Engineer: The target is the DUF2442 domain-containing protein from Martelella sp. AD-3: MVSVGRRVPRLAAVEPREGRKLFVRFDDGREKTVDLAPALESRRLYKPLREDDALFRSFRINEYRNAIEWNDALDFSAMWLEALPPSEFTNDDFHSTMERQDRSEP

The starting minibinder is: MDKVLEEVSKEFEFEENGVKAKAVTKVNEAETKDGKKYLEVIQDVEYNGKIYPYAEVIKREKYKGVPLEEIIDILSKRMFIKFLIDLADQ

A model of the two together, with the target as the first chain:
Amino acid sequence: MVSVGRRVPRLAAVEPREGRKLFVRFDDGREKTVDLAPALESRRLYKPLREDDALFRSFRINEYRNAIEWNDALDFSAMWLEALPPSEFTNDDFHSTMERQDRSEP
Amino acid sequence: MDKVLEEVSKEFEFEENGVKAKAVTKVNEAETKDGKKYLEVIQDVEYNGKIYPYAEVIKREKYKGVPLEEIIDILSKRMFIKFLIDLADQ
């Protein structure tokens, strides 16, 4: 349901990390690293991005900063990036995840 | 934060290629700090109990002189086509 006041998220910075991970900073200062691999797997059109490291890393933020683009046919929205879970691929992130068991185990 | 000048929201029912779905679309007319006007289009497509969100940003000048009430009808259909393409590409 589209709520009143909802806006399209905007990208301030996007930087490639290992594999298909991206560091993302939004205009409001939020930052996270996300793994695009599952999203790229979900669509046949993304096959070139799954198979070509150099192509994947060649993205640019578009004019309105509401998506990243690789070419005229391939883009990935800021809204999708915002929805993706954070990737915990640093050693510190893995350690934090393991330690949360001390605080609250569901 | 960019200034929102006007907004319109509308509910649609679409049936195309045997796919029937409900969509709620919002169009915002907004302005950058530099005075550049644009449209934000946000659509949630409800299909088989699941919500599929779509968004697009368009230069306001593409629809110069057209009120948002007419623009939302045009853009809602175009956005629904994105859903149909995604559905076919799964």
């Amino acid at each position: 349901m589209v709520s009143v006041g909802r806006r399209v998220p905007r990208l301030a910075a996007v930087e490639p990390r290992e594999g298909r991970k991206l560091f993302v900073r939004f205009d409001d200062g939020r930052e996270k690293t996300v793994d695009l691999a599952p999203a790229l797997e979900s669509r046949r059109l993304y096959k070139p991005l799954r198979e070509d490291d150099a192509l994947f890393r060649s993205f640019r933020i578009n004019e309105y900063r509401n998506a990243i683009e690789w070419n005229d046919a391939l883009d990935f929205s800021a809204m999708w990036l915002e929805a993706l879970p954070p990737s915990e691929f640093t050693n510190d992130d893995f350690h934090s995840t393991m330690e949360r068991q001390d605080r609250s185990e569901p | 934060m960019d200034k929102v000048l006007e907004e319109v929201s509308k509910e649609f029912e679409f049936e195309e290629n045997g796919v029937k779905a409900k969509a709620v679309t919002k169009v915002n007319e907004a302005e950058t700090k530099d005075g550049k006007k644009y449209l934000e289009v946000i659509q949630d497509v409800e299909y088989n109990g699941k919500i599929y969100p779509y968004a697009e940003v368009i230069k306001r000048e593409k629809y110069k002189g057209v009120p948002l009430e007419e623009i939302i009808d045009i853009l809602s259909k175009r956005m629904f086509i994105k859903f149909l393409i995604d559905l076919a590409d799964q």

Analyst: All structures here are predicted, and every binding outcome is computed from them rather than measured.

Engineer: The first round makes the binder substitution p.Pro53Gln. What happens?

Analyst: Pro53, on binder strand 4, rests against target Met79. Predicted affinity decreases sharply, so the starting sequence remains the working design. The variant has no reliable placement on the target. Proline's packing or rigidity may matter in this particular background.

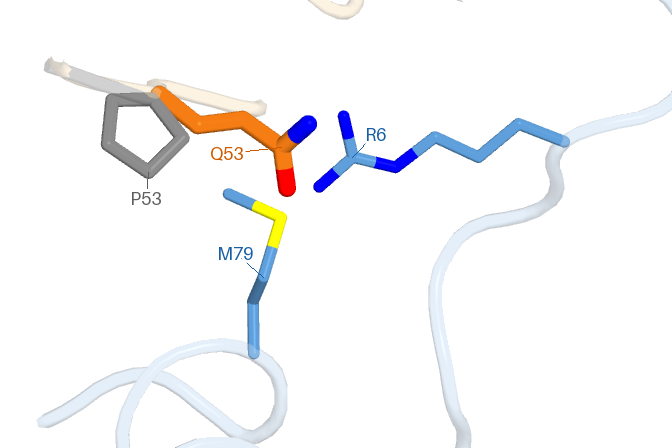
Close-up of p.Pro53Gln on the earlier pose, with the old side chain gray, the new one orange, and target Arg6 and Met79 blue. Here and below, any dashes link polar atoms that lie close in one sampled model; only those that persist from model to model count as bonds in the text.

Engineer: What about p.Asp89Glu with p.Gln90Asp?

Analyst: Binder Asp89 forms a salt bridge with target Arg44 and hydrogen bonds to the backbone of Arg44 and Leu45, while binder Gln90 only grazes that arginine. Predicted affinity decreases, and the pair is dropped. No dependable pose emerges. Glutamate may be too long for those backbone bonds, but either substitution could be responsible.

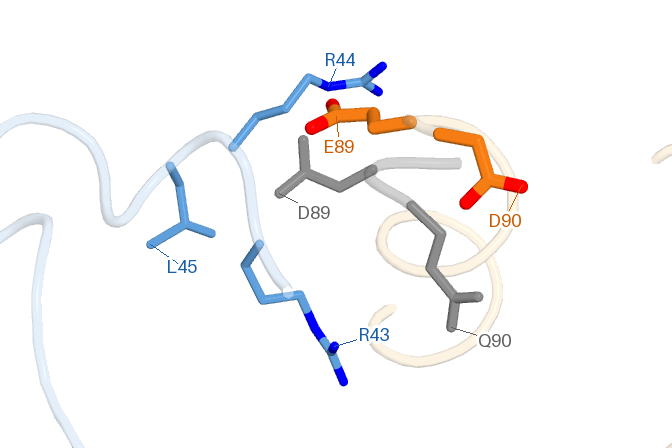
Substitutions p.Asp89Glu and p.Gln90Asp on the earlier pose, beside target Arg43, Arg44 and Leu45.

Engineer: How does p.Ile42Leu fare?

Analyst: Ile42, on binder strand 3, lies against target Arg6, Arg7 and Val8. Predicted affinity increases, making this the working design. Leucine touches target Arg6, Val8 and now Met79, so moving the side chain's branch outward may improve the fit. Elsewhere, binder Asp89 gains contacts with target Arg44 and Leu45, while binder Tyr38 loses its packing against target Arg10 and Tyr64.

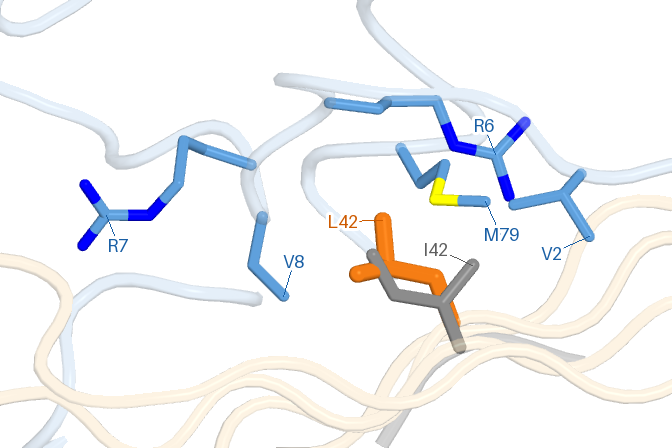
Substitution p.Ile42Leu among target Val2, Arg6, Arg7, Val8 and Met79.

Engineer: And p.Tyr38His, on the same strand?

Analyst: Binder Tyr38 hydrogen bonds to target Arg7. The round brings a large increase in predicted affinity, and the substitution is kept. His38 instead bonds to target Arg10 and sits against Tyr64, and binder Val24 picks up target Val2. The smaller polar ring probably combines hydrogen bonding and packing more easily here.

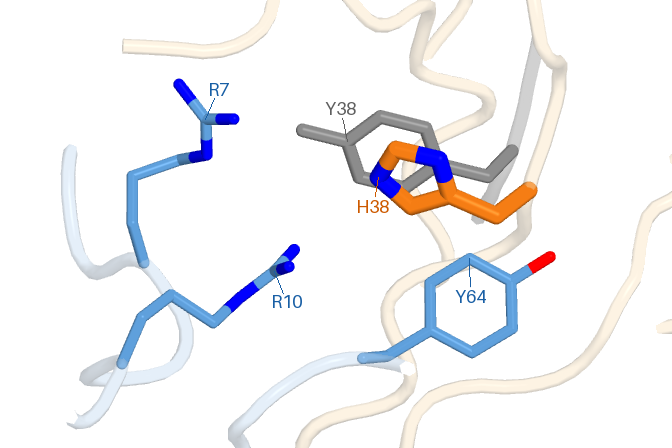
Substitution p.Tyr38His with target Arg7, Arg10 and Tyr64.

Engineer: What does p.Glu40Asp do?

Analyst: Binder Glu40, also on strand 3, forms salt bridges with target Arg7 and Arg10 and packs against Arg7 and Val8. Predicted affinity decreases greatly, so glutamate stays. Asp40 retains target Arg10 and Val8 but loses Arg7, as do binder Asp2 and Val4, and binder His38 loses its hydrogen bond. The charge is unchanged, which suggests that spanning both arginines takes glutamate's extra carbon.

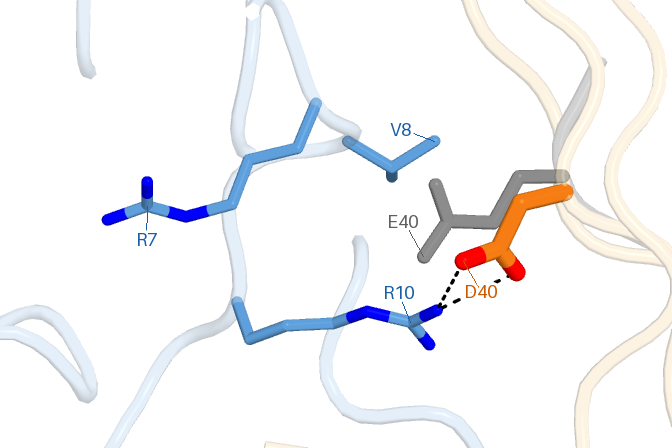
Substitution p.Glu40Asp beside target Arg7, Val8 and Arg10.

Engineer: What comes of p.Ile71Ala?

Analyst: Ile71 lies in the binder's helix and has no lasting contact with the target. Predicted affinity is essentially unchanged, and the substitution is not adopted. Alanine makes no steady contact either, which probably explains the indifference despite small shifts elsewhere.

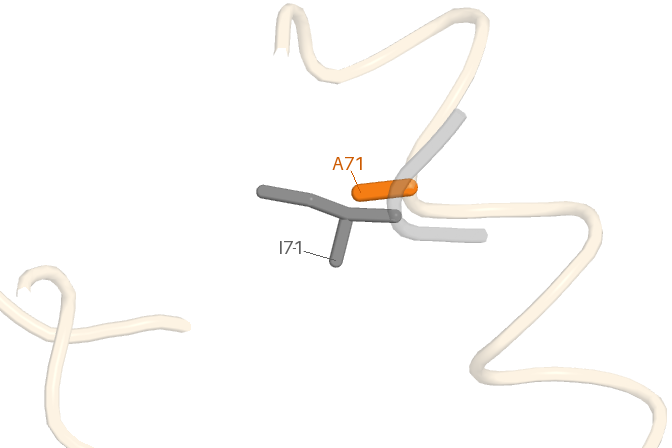
Substitution p.Ile71Ala, with no target residue near enough to draw.

Engineer: What about p.Glu40Phe?

Analyst: This replaces the binder glutamate that bridges target Arg7 and Arg10. Predicted affinity decreases steeply, and the working design stands. The variant cannot be placed with confidence. A bulky, uncharged ring cannot make either salt bridge, which is the likely cost.

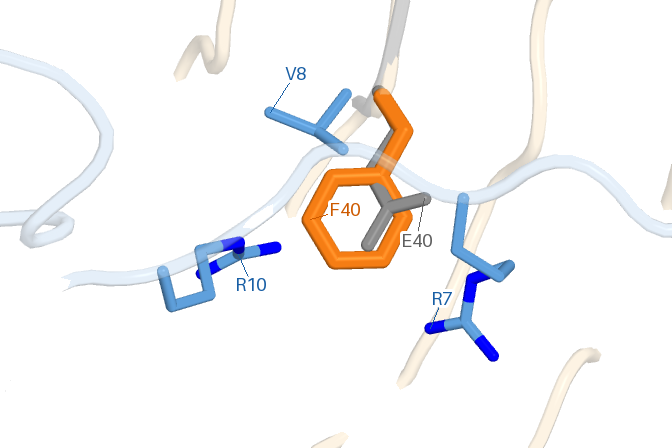
Substitution p.Glu40Phe on the earlier pose, with target Arg7, Val8 and Arg10.

Engineer: The next round combines p.Lys26Glu, p.Pro53Gln, p.Glu56Asp and p.Lys62Asp. How does it go?

Analyst: Lys26, on binder strand 2, hydrogen bonds to the backbone of target Ser3 and Arg6. Binder Pro53 touches target Met79, binder Glu56 brushes target Val8 and Asn66, and Lys62, in a binder loop, has no steady partner. Predicted affinity increases, and all four are carried forward.

Binder Glu26 and Asp44 now form salt bridges with target Arg6, and binder Asn28 bonds to its backbone, although some contacts with target Val2 and Arg7 go. Binder Asp56 hydrogen bonds to target Asn66, while Gln53 and Asp62 of the binder make little or no contact. Surrounding an arginine with acids plausibly helps, but no substitution is isolated. Glutamine at 53, costly alone earlier, is tolerated in this setting.

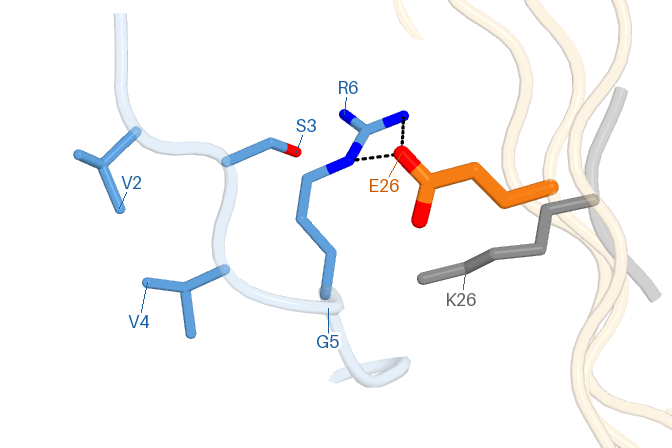
Substitution p.Lys26Glu beside the target stretch from Val2 to Arg6.

Engineer: What happens with p.Leu42Tyr?

Analyst: Binder Leu42 nestles against target Arg6, Val8 and Met79. Predicted affinity decreases, so leucine is retained. Tyrosine keeps target Arg6 and Met79 but loses Val8. Binder Glu7 gains target Val4 and Gly5, while binder Asp89 loses a backbone bond to target Arg44, suggesting that the larger ring nudges the binder out of position.

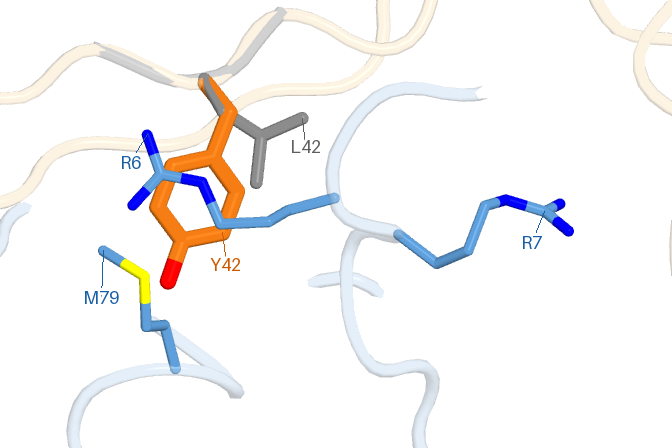
Substitution p.Leu42Tyr, with the old binder laid onto the new pose, near target Arg6, Arg7 and Met79.

Engineer: And p.His38Tyr, p.Leu42Tyr, p.Asp44Glu and p.Val57Lys together?

Analyst: Binder His38 engages target Arg10 and Tyr64, and binder Leu42 has the packing just described. Binder Asp44 pairs with target Arg6, and binder Val57 lies against target Val8, Tyr64 and Asn66. There is a large decrease in predicted affinity, and none is kept. No trustworthy pose results. Both tyrosines were less favored in single comparisons, so they may contribute, but the effects cannot be separated.

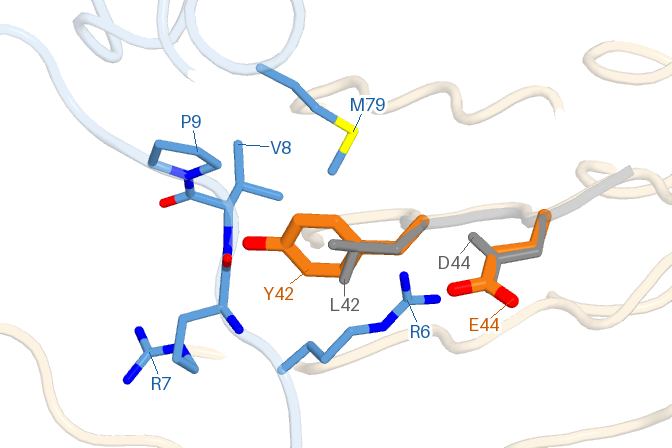
Substitutions p.Leu42Tyr and p.Asp44Glu on the earlier pose, near target Arg6, Val8 and Met79.

Engineer: How about p.Glu26His, p.Val41Ile, p.Ala55Tyr and p.Asp89Ser?

Analyst: Binder Glu26 pairs with target Arg6, and binder Val41 skims target Val8. Binder Ala55 meets target Val8 and Met79, while binder Asp89 grips target Arg43, Arg44 and Leu45. Predicted affinity decreases sharply, and the set is discarded. The binding geometry is uncertain. Removing two salt-bridging acids could be to blame, as could crowding a ring into alanine's space.

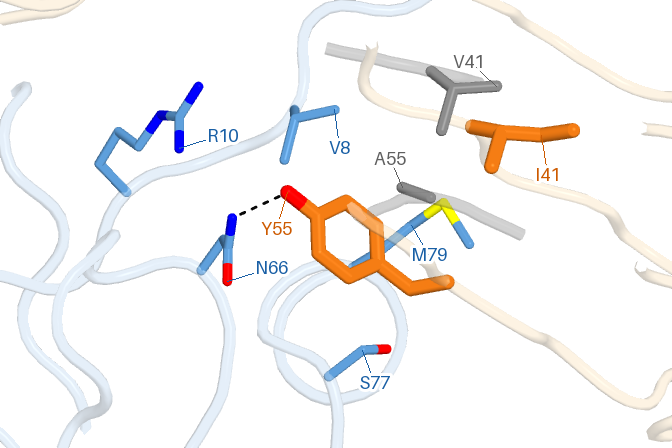
Substitutions p.Ala55Tyr and p.Val41Ile near target Val8, Arg10, Asn66, Ser77 and Met79.

Engineer: What do p.Tyr54Phe and p.Ile71Ala give?

Analyst: Tyr54, on binder strand 4, hardly reaches target Met79, and binder Ile71 still has no steady contact. Predicted affinity increases, and both join the working design. Phe54 packs against target Pro106, Ala71 finds no partner, and binder Asp56 loses its bond to target Asn66. Aromatic rings stack well on proline, and p.Ile71Ala alone was neutral, so phenylalanine is the likelier contributor, though that comparison used an earlier background.

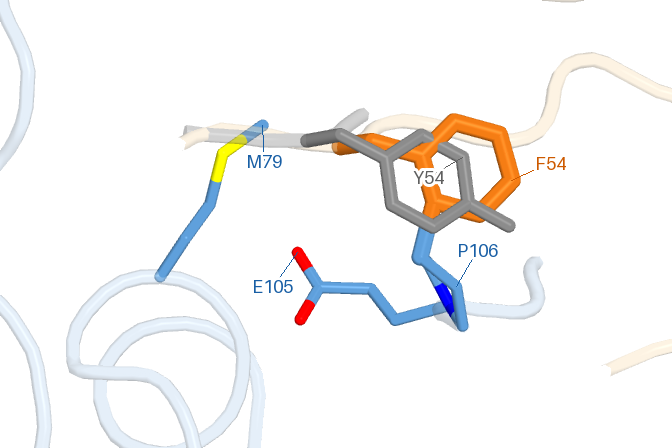
Substitution p.Tyr54Phe with target Met79, Glu105 and Pro106.

Engineer: What about p.Asp44Thr, p.Phe54Tyr, p.Asp56Pro and p.Asp86Pro?

Analyst: Binder Asp44 and Asp86 form salt bridges with target Arg6 and Arg43, respectively. Binder Phe54 and Asp86 both touch target Pro106, and binder Asp56 grazes target Val8 and Asn66. Predicted affinity decreases greatly, leaving the working design as it is. There is no reliable pose to inspect. Two acids are gone, and prolines can disrupt both strand and helix, so several causes are plausible.

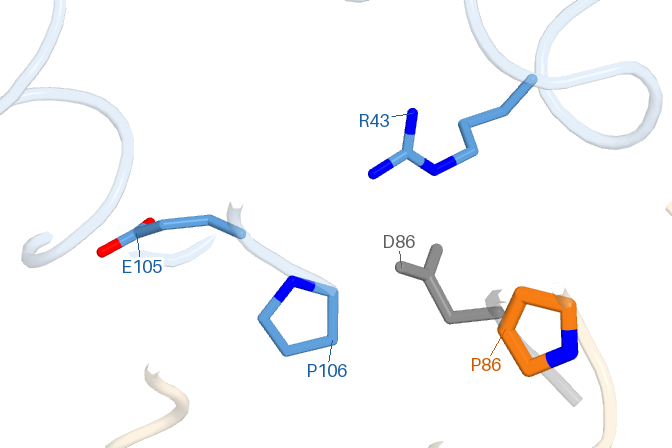
Substitution p.Asp86Pro on the earlier pose, beside target Arg43, Glu105 and Pro106.

Engineer: How does a round of p.Glu40Asp, p.Asp44Asn, p.Lys50Leu and p.Asp86Ser turn out?

Analyst: The three binder acids pair with target Arg7, Arg10, Arg6 and Arg43, whereas binder Lys50 has no regular contact. A steep decrease in predicted affinity rules the set out. The variant finds no convincing placement. Shortening binder Glu40 was already costly alone, and neutralizing two more acids may add to that.

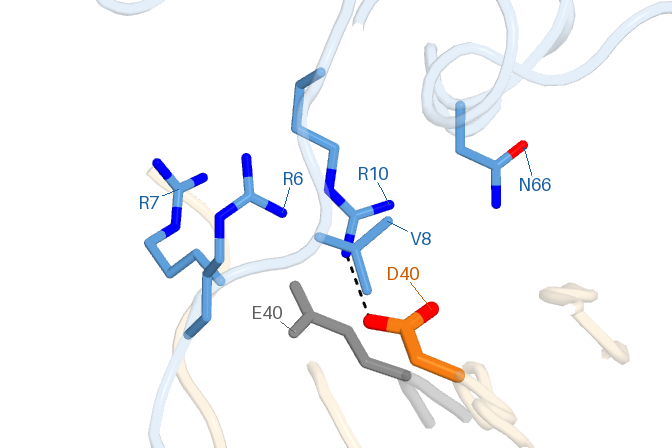
Substitution p.Glu40Asp among target Arg6, Arg7, Val8, Arg10 and Asn66.

Engineer: And p.Ala30Asp with p.Lys36His?

Analyst: Ala30, on binder strand 2, just brushes target Arg7, and Lys36, on strand 3, forms a salt bridge with target Glu63. Predicted affinity decreases, so neither is kept. Asp30 gains a salt bridge to target Arg7, but binder Asp2, Val4 and Glu40 each lose a contact with that arginine, and His36 has no steady partner. The new acid may draw the arginine away from its neighbors, or the lost lysine bridge may matter more.

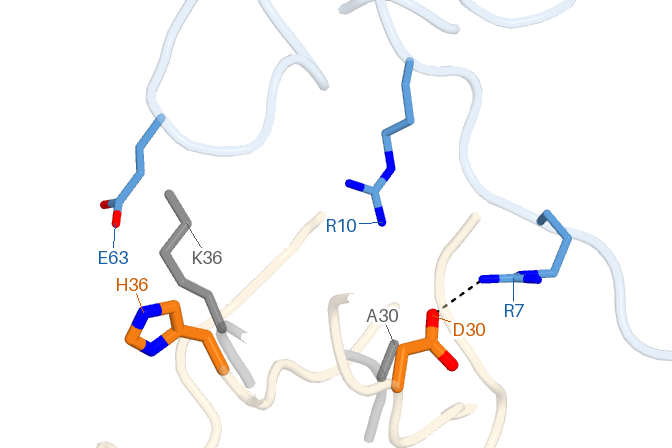
Substitutions p.Ala30Asp and p.Lys36His with target Arg7, Arg10 and Glu63.

Engineer: What does p.Glu40Tyr do?

Analyst: Binder Glu40 bridges target Arg7 and Arg10 and also bonds to the backbone of Val8. Predicted affinity decreases by a wide margin, and glutamate remains. The binder takes a different pose, with Tyr40 against target Val8, Asn66 and Met79 and hydrogen bonded to Asn66. These contacts apparently cannot replace the double salt bridge, which aspartate and phenylalanine also fail to supply.

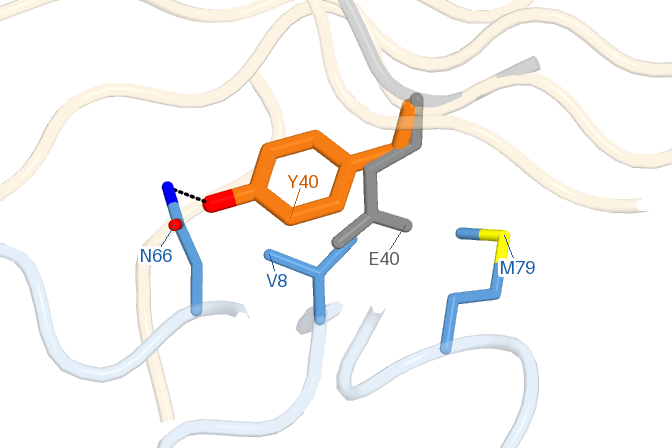
Substitution p.Glu40Tyr, with the old binder laid onto the new pose, near target Val8, Asn66 and Met79.

Engineer: How does p.Val57Pro fare?

Analyst: Val57, on binder strand 4, packs against target Val8, Tyr64 and Asn66. Predicted affinity decreases sharply, so valine stays. The variant's placement is unresolved. Proline lacks a backbone amide hydrogen and may distort the strand that presents several contact residues.

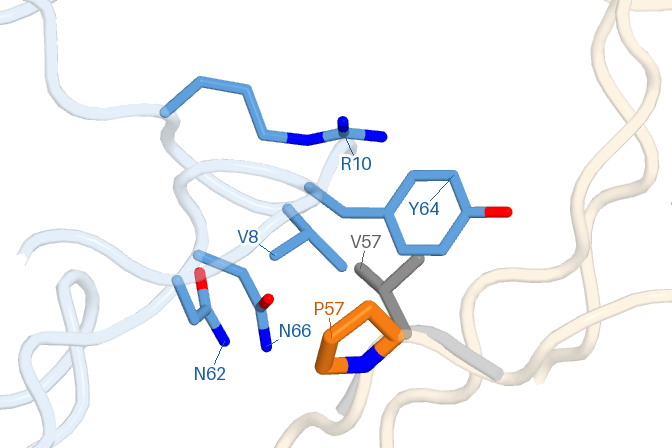
Substitution p.Val57Pro on the earlier pose, near target Val8, Tyr64 and Asn66.

Engineer: Which design is best overall?

Analyst: The one carrying p.Lys26Glu, p.Tyr38His, p.Ile42Leu, p.Pro53Gln, p.Tyr54Phe, p.Glu56Asp, p.Lys62Asp and p.Ile71Ala. Its predicted affinity increases greatly over the start, and its interface is modelled with confidence.

Its sequence is: MDKVLEEVSKEFEFEENGVKAKAVTEVNEAETKDGKKHLEVLQDVEYNGKIYQFADVIKREDYKGVPLEEAIDILSKRMFIKFLIDLADQ

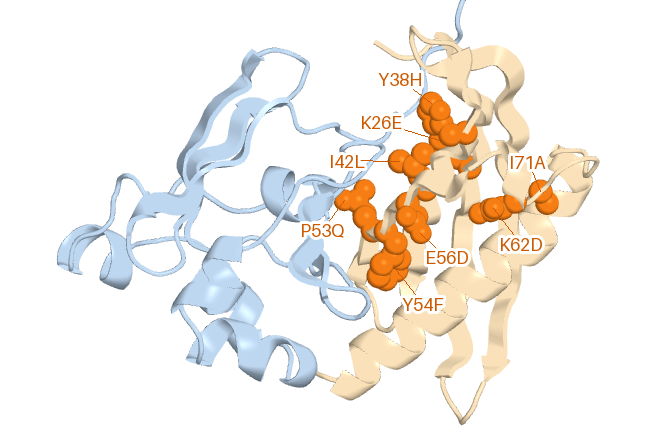
The whole final complex, with the target pale blue, the binder pale orange, and side chains that differ from the start as orange spheres.

Engineer: What does this target want from a binder?

Analyst: The predictions favor well-placed acids facing its arginines. Binder Glu40 spans target Arg7 and Arg10, binder Glu26 and Asp44 share target Arg6, and binder Asp86 and Asp89 meet target Arg43 and Arg44. The evidence is firmest for glutamate at 40, since the others changed only in combinations.

They also favor compact side chains nearby on the binder: histidine at 38 against target Arg10 and Tyr64, and leucine at 42, alanine at 55 and valine at 57 around target Val8. Binder Phe54 against target Pro106 and binder Lys36 opposite target Glu63 appear useful too.

They disfavor a shorter or aromatic residue at binder position 40, tyrosine at 38 or 42, proline at 57, and combinations that strip away interface acids. An added salt bridge need not raise predicted affinity when established contacts are lost along with it.